Interviewer: The target is a putative transcriptional regulator from Synechococcus sp. PCC 7502, or possibly one domain of it: MVTSHQSAKLIKELRYRLGMTQEQFAVQLGVTVSAVNRWENGKVQPSPLALRAMEYLANKDHAMADA

The starting binder is a nanobody: QVQLVESGGGLVQAGDSLRLSCAASGRTSRLLAMAWFRQAPGKEREFVAAILLRTGDTYYADSVRGRFTISKDNAKNTVNLRMNSLKSEDTAIYYCAADYWLPNLDISSPSSWRYWGQGTQVTVSS

Computed backbone of the complex, before any changes:
Amino acid sequence: MVTSHQSAKLIKELRYRLGMTQEQFAVQLGVTVSAVNRWENGKVQPSPLALRAMEYLANKDHAMADA
Amino acid sequence: QVQLVESGGGLVQAGDSLRLSCAASGRTSRLLAMAWFRQAPGKEREFVAAILLRTGDTYYADSVRGRFTISKDNAKNTVNLRMNSLKSEDTAIYYCAADYWLPNLDISSPSSWRYWGQGTQVTVSS
């Protein structure tokens, strides 16, 4: 079972992995910085669309590390 | 490609302790987390424990909380599972898993994990 607290930690780990500020992360995902902040503070879960955007970004980053 | 190799399984008596290790090799720089799952005969693979590799934050299934401890050695890309107070219900094949991202942010789902070891058998006799 996924909780808002668990989600917040995983989202923050991705952002840290990418070396991005919350603002930079928001731009890459096509969302507001307020949305990223709320996710990372456990206030709200990301939408399915936002989750797909994060997965795309994570896959791209992983592919670059392998190249 | 990430390769995971489990070790430390065996046959033990109820109440005994056992330590499992999982060594990760290959392209490990982007790994987010590592986990242990287990699968008993006729049952679905179930979550046991996970650890976030950067922070050391840990997560446990309720059935093992207080008895099992997951830990990491980032210098060796190794994750350990120390299992105390083993019960016959703990008998299973234990699998190491790893991923650089967890779909749907669900650490406890087997489908969230891309890299898997071959498994190590733990058998707890009464």
């Amino acid at each position: 079972m996924v909780t808002s607290h668990q989600s917040a930690k995983l989202i923050k780990e991705l952002r840290y992995r990418l070396g991005m500020t919350q603002e930079q992360f928001a731009v890459q995902l096509g969302v507001t910085v307020s949305a990223v902040n709320r996710w990372e503070n456990g206030k709200v879960q990301p939408s399915p669309l936002a989750l797909r955007a994060m997965e795309y970004l994570a896959n791209k980053d992983h592919a670059m590390a392998d190249a | 490609q990430v390769q995971l190799v489990e070790s430390g399984g065996g046959l033990v008596q109820a109440g005994d302790s056992l330590r499992l290790s999982c060594a990760a090799s290959g392209r490990t720089s982007r790994l987010l987390a590592m986990a242990w799952f287990r699968q008993a005969p006729g049952k679905e693979r179930e979550f046991v424990a996970a650890i976030l590799l950067r922070t050391g934050d840990t997560y446990y299934a309720d059935s093992v909380r207080g008895r099992f401890t997951i830990s990491k050695d980032n210098a060796k890309n190794t994750v350990n599972l120390r299992m105390n107070s083993l019960k016959s219900e703990d008998t299973a094949i234990y699998y190491c898993a790893a991923d650089y991202w967890l779909p749907n942010l669900d650490i406890s789902s087997p489908s969230s994990w891309r890299y898997w070891g071959q498994g190590t058998q733990v058998t707890v006799s009464s």

What is the site like?

Designer: It is mostly helical. Numbering each chain sequentially, the binder's CDR3 covers a hydrophobic patch that includes target Leu10, Ile11, Leu14, Leu51 and Met54. CDR2 meets target Gln6, Lys9, Glu13 and Tyr16, while CDR1 arginines pair with target Asp61 and Asp66. All structures and binding outcomes here are computer predictions, not measurements.

Interviewer: What happens with leucine in place of the binder's Tyr100 and glycine in place of Leu105?

Designer: Predicted affinity falls sharply. In the parent sequence, our best design so far, Tyr100 hydrogen-bonds to target Asn59, and Leu105 nestles against target Ser7, Leu10, Ile11, Pro46 and Leu51. The variant has no reliable pose. Losing either the hydroxyl or the hydrophobic side chain could matter.

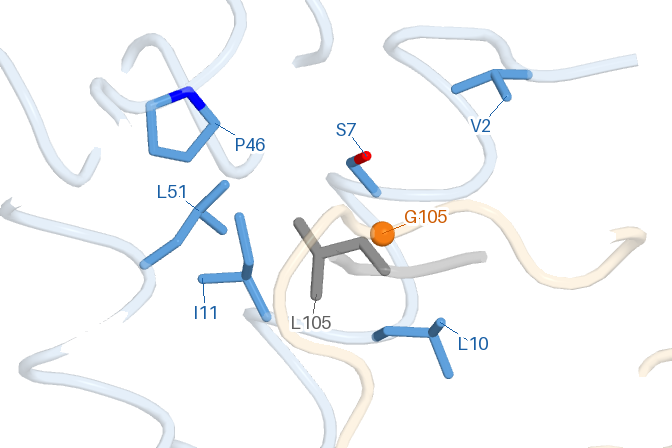
Glycine in place of Leu105 near target Leu10, Ile11 and Leu51, with the old side chain gray, the new residue orange and target residues blue. Each close-up shows one of several predicted models, with close polar atoms joined by dashes; only those that persist from model to model count as bonds in the text.

Interviewer: And tyrosine in place of Leu32, with phenylalanine in place of Tyr100?

Designer: That is strongly disfavored by the calculation. Leu32, in CDR1, originally rests against target Glu13, where a ring may be too bulky, and phenylalanine lacks Tyr100's hydroxyl. Without a trustworthy pose, both explanations are tentative.

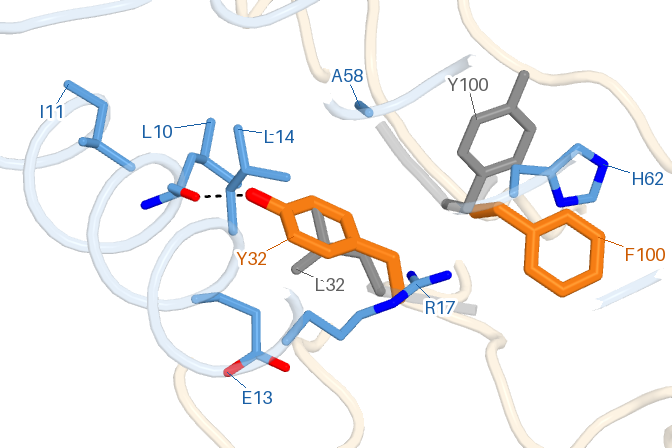
Tyrosine in place of Leu32 and phenylalanine in place of Tyr100, with target Glu13, Arg17 and His62.

Interviewer: How about proline in place of Tyr100 and phenylalanine in place of Leu105?

Designer: The predicted effect is negative. Proline constrains the CDR3 backbone, and phenylalanine may fit the hydrophobic patch less neatly than leucine. The placement is again uncertain, so contacts cannot explain why this loss is milder.

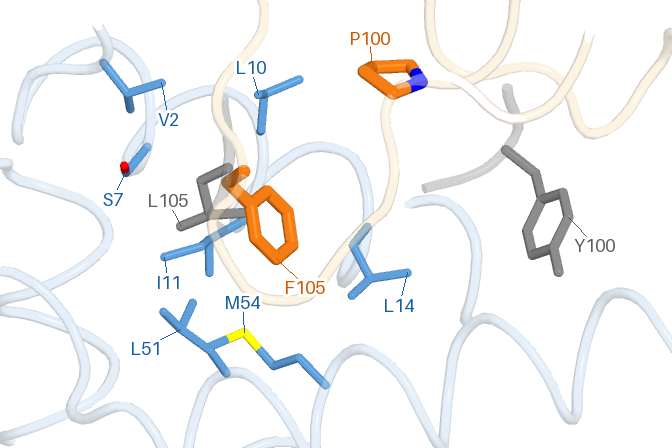
Proline in place of Tyr100 and phenylalanine in place of Leu105, with target Leu10, Leu14 and Leu51.

Interviewer: Suppose we have lysine in place of Leu32 and leucine in place of Asn104?

Designer: That variant is much less likely to bind, by the model. Asn104, in CDR3, only grazes target Val2 and Leu51 in the parent. Lysine might seem to suit target Glu13, but no dependable pose emerges to show such a pairing.

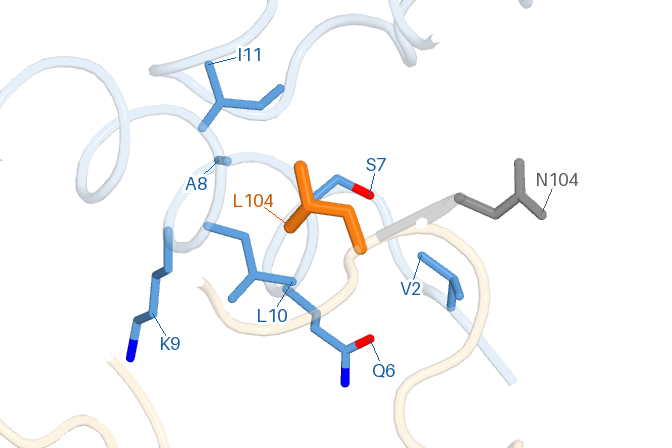
Leucine in place of Asn104 near target Val2, Gln6 and Ser7, with the variant overlaid on the earlier design's pose.

Interviewer: What about threonine in place of Ser108 and valine in place of Arg114?

Designer: The pair is computed to be unfavorable. The original CDR3 residues just brush target Met1 and Asn59, respectively, and neither replacement keeps a lasting contact. Binder Arg30 also loses packing against target Asp61, as does binder Ile107 against target Gln6, suggesting an indirect cost.

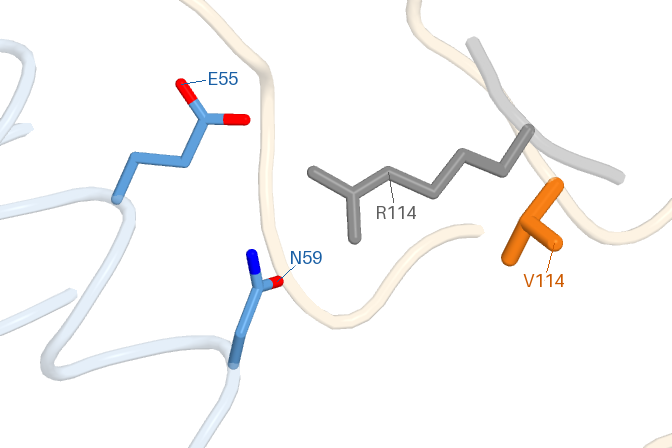
Valine in place of Arg114, with target Glu55 and Asn59.

Interviewer: What does phenylalanine in place of Leu53 do?

Designer: Predicted affinity rises greatly. Leu53, in CDR2, has no consistent target contact, whereas Phe53 hydrogen-bonds through its backbone to target Glu13. Binder Arg54 adds another such bond, and binder Leu52 now lies against target Lys9 and Glu13. Some contacts go, including the salt bridge from binder Asp57 to target Lys9. Since the new bonds use the backbone, the ring probably helps by positioning the loop. This becomes the parent sequence.

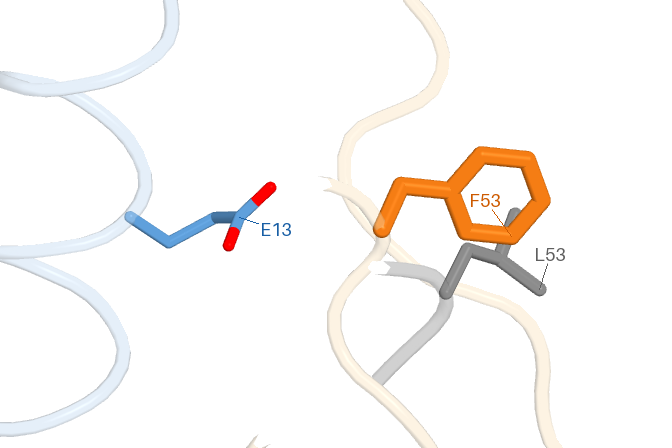
Phenylalanine in place of Leu53, with target Glu13.

Interviewer: From there, what about histidine in place of Arg54 and glycine in place of Ser108?

Designer: The predicted effect is positive. His54 trades arginine's salt bridge with target Glu13 for a hydrogen bond and packing, while keeping the backbone bond and the contacts with target Tyr16 and Arg17. Gly108 skims target Gln6, where serine has no persistent contact. A compact polar ring may suit this spot, though glycine could contribute too. Both substitutions join Phe53 in the parent sequence.

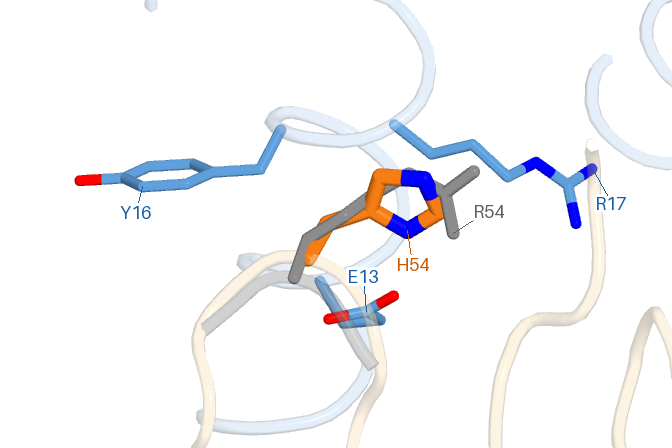
Histidine in place of Arg54, with target Glu13, Tyr16 and Arg17.

Interviewer: And tyrosine in place of Phe53, with asparagine in place of Tyr100?

Designer: The calculation heavily disfavors them. Tyr53 retains the backbone bond to target Glu13. In this parent, Tyr100 bonds through its backbone to target Arg17 and leans on target His62; asparagine keeps only the bond. Binder Arg27 also loses its bond to the His62 backbone, so the ring at 100 may support that region.

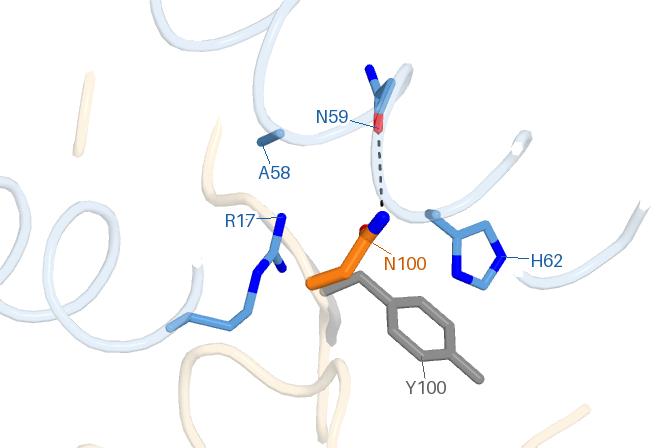
Asparagine in place of Tyr100, with target Arg17, Asn59 and His62.

Interviewer: How does glycine in place of Ile107 fare?

Designer: It is computed to be highly unfavorable. Ile107, in CDR3, sits against target Gln6 and Leu10, and without it the model cannot place the binder with confidence. As the only substitution, it suggests this side chain matters for covering the target, bracing the loop, or both.

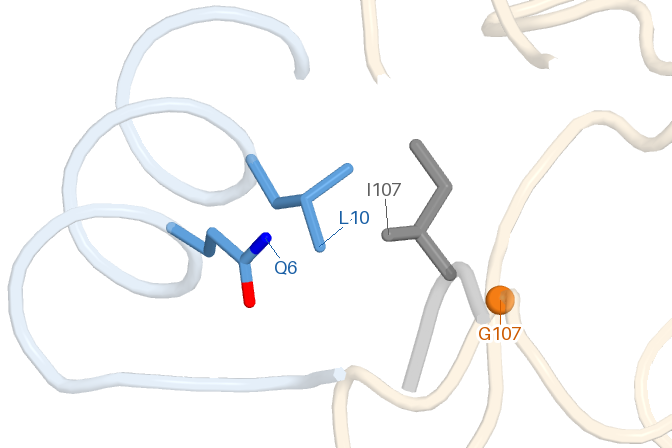
Glycine in place of Ile107, with target Gln6 and Leu10.

Interviewer: What about serine in place of Arg27 and aspartate in place of Gly108?

Designer: Predicted affinity falls. Arg27, in CDR1, forms a salt bridge with target Asp66 and hydrogen bonds with target His62. Short, neutral serine manages only a hydrogen bond to Asp66. Asp108, like glycine, scarcely reaches target Gln6. The lost charge pair is a plausible cause, though it is not isolated.

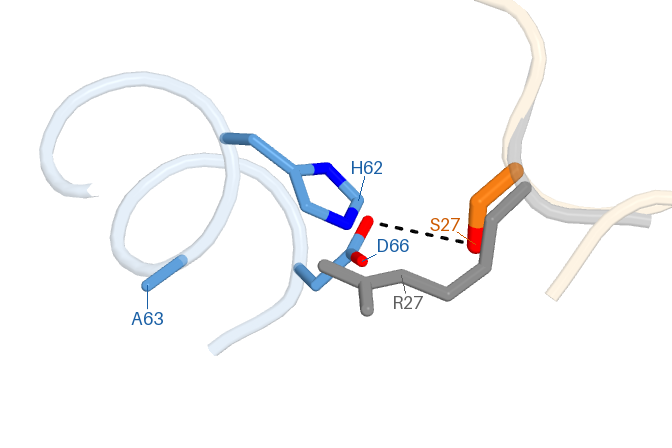
Serine in place of Arg27, with target His62, Ala63 and Asp66.

Interviewer: And lysine in place of Tyr59, with threonine in place of Tyr100?

Designer: The predicted effect is strongly negative. Tyr59, in CDR2, spreads over target Gln6, Lys9 and Leu10 and bonds to the Gln6 backbone. Lysine offers just a hydrogen bond to Gln6 and brings positive charge near Lys9. Thr100 gives up the contact with target His62, so two aromatic surfaces disappear together.

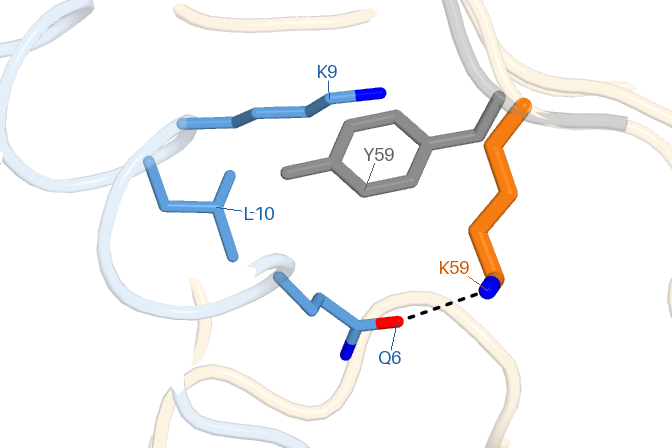
Lysine in place of Tyr59, with target Gln6, Lys9 and Leu10.

Interviewer: What comes of phenylalanine in place of Leu32 and serine in place of Thr55?

Designer: The variant is less likely to bind, by the model. Phe32 reaches target Leu10 and Leu14 as well as Glu13, but binder Leu102 loses its hold on Leu10, perhaps through crowding. In CDR2, Ser55 preserves threonine's hydrogen bonds to target Glu13 but, lacking the methyl group, no longer nestles against target Lys12 and Glu13.

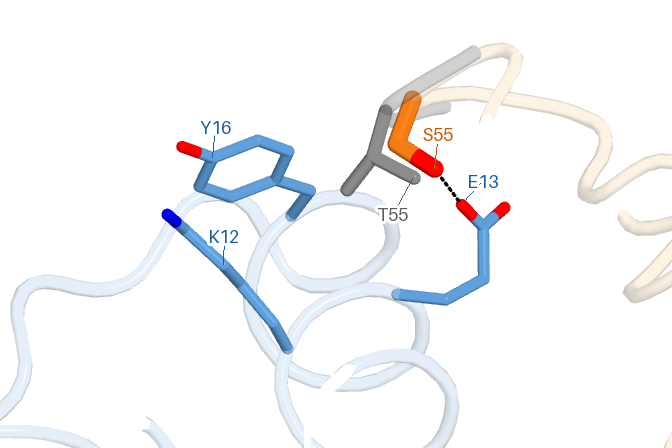
Serine in place of Thr55, with target Lys12, Glu13 and Tyr16.

Interviewer: How about phenylalanine in place of His54 and arginine in place of Tyr100?

Designer: Predicted affinity drops steeply. Phe54 touches the same target residues as histidine, but its side chain cannot hydrogen-bond to Glu13. Arg100 loses both the backbone bond to target Arg17 and the contact with target His62, possibly because the two arginines repel. Either substitution could be responsible.

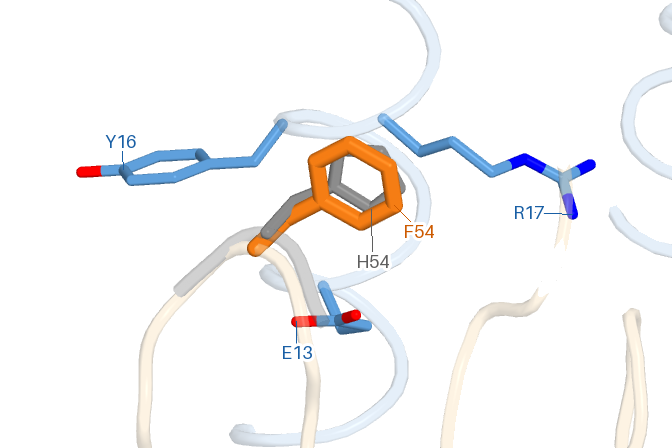
Phenylalanine in place of His54, with target Glu13, Tyr16 and Arg17.

Interviewer: What about glutamine in place of Leu105?

Designer: That substitution alone is strongly disfavored by the calculation. Glutamine still meets target Leu10 and Leu51, reaches Val2 and hydrogen-bonds to Ser7, but leaves Ile11. Binder Thr58 and Tyr59 also lose bonds to target Lys9 and Gln6, respectively. Despite some new contacts elsewhere, a polar amide appears poorly suited to this greasy patch.

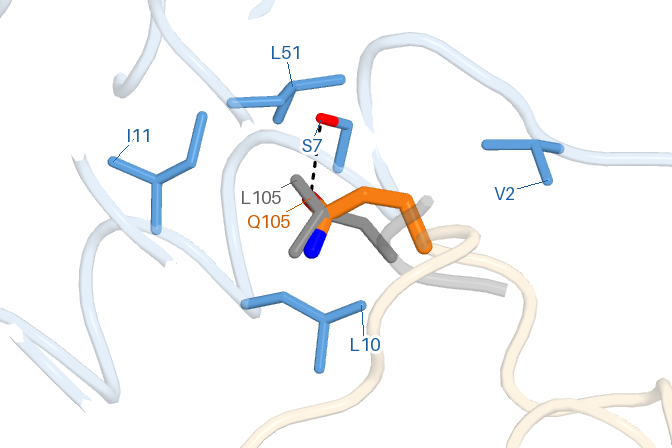
Glutamine in place of Leu105, with target Ser7, Leu10, Ile11 and Leu51.

Interviewer: And tyrosine in place of both Thr55 and Leu105?

Designer: This is computed to be very unfavorable. Of leucine's target partners, Tyr105 keeps only Leu51. Tyr55 retains threonine's packing and backbone bond but loses the side-chain bond to target Glu13, and binder Phe53 and His54 each lose a bond to Glu13 too. The rings may be too large for these spaces.

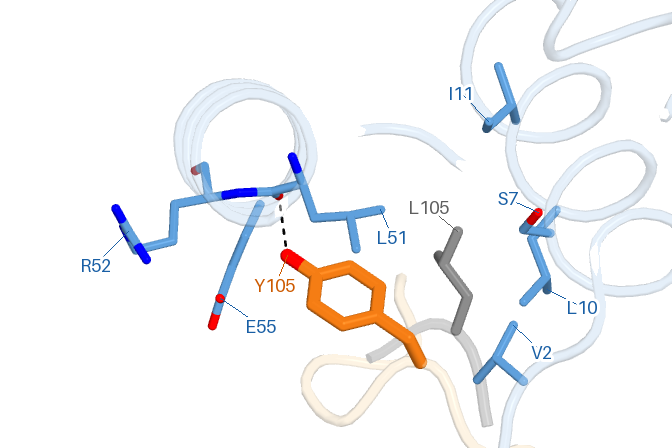
Tyrosine in place of Leu105, with target Leu10, Ile11 and Leu51.

Interviewer: What happens with asparagine in place of both Tyr59 and Asp106?

Designer: The predicted effect is negative. Asn106, in CDR3, rests on target Val2 just as aspartate does. Binder Asn59 hardly reaches target Gln6 and Lys9, giving up tyrosine's hydrogen bond and its cover over target Leu10. That points toward position 59, although the lost charge at 106 could also matter.

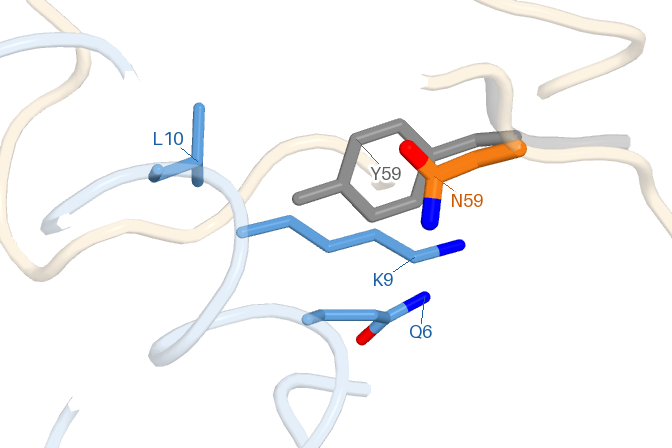
Asparagine in place of Tyr59, with target Gln6, Lys9 and Leu10.

Interviewer: Which design is best overall?

Designer: The one carrying Phe53, His54 and Gly108. Its modelled interface is confident, and its predicted affinity is far above the starting nanobody's: QVQLVESGGGLVQAGDSLRLSCAASGRTSRLLAMAWFRQAPGKEREFVAAILFHTGDTYYADSVRGRFTISKDNAKNTVNLRMNSLKSEDTAIYYCAADYWLPNLDIGSPSSWRYWGQGTQVTVSS

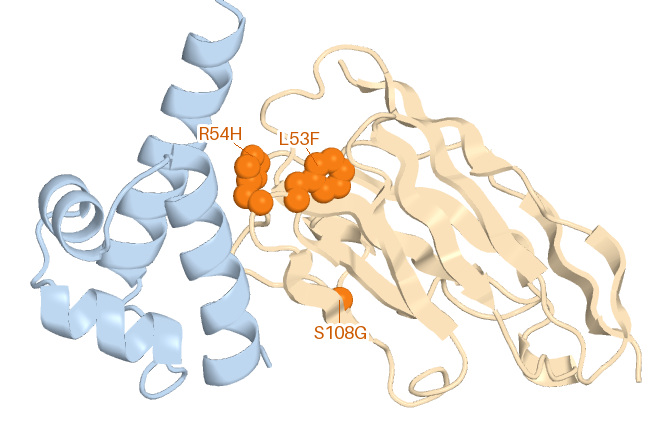
The whole final complex, with the target pale blue, the binder pale orange and side chains that differ from the start as orange spheres.

Interviewer: So what does this target want from a binder?

Designer: The predictions favor a CDR2 that gathers hydrogen bonds around target Glu13, with phenylalanine at 53 apparently shaping the loop and compact polar side chains, histidine and threonine, at 54 and 55. In CDR3, they favor aliphatic side chains at Leu105 and Ile107 over the patch around target Leu10. Binder Trp101 and Leu102 cover that patch too, but are never varied.

On evidence from paired substitutions only, the model also prefers tyrosines at binder positions 59 and 100, leucine at 32, and arginine at 27 facing target Asp66. It disfavors making 105 polar or stripping the side chain from 107, and, less certainly, putting bulky rings at 32, 55 or 105.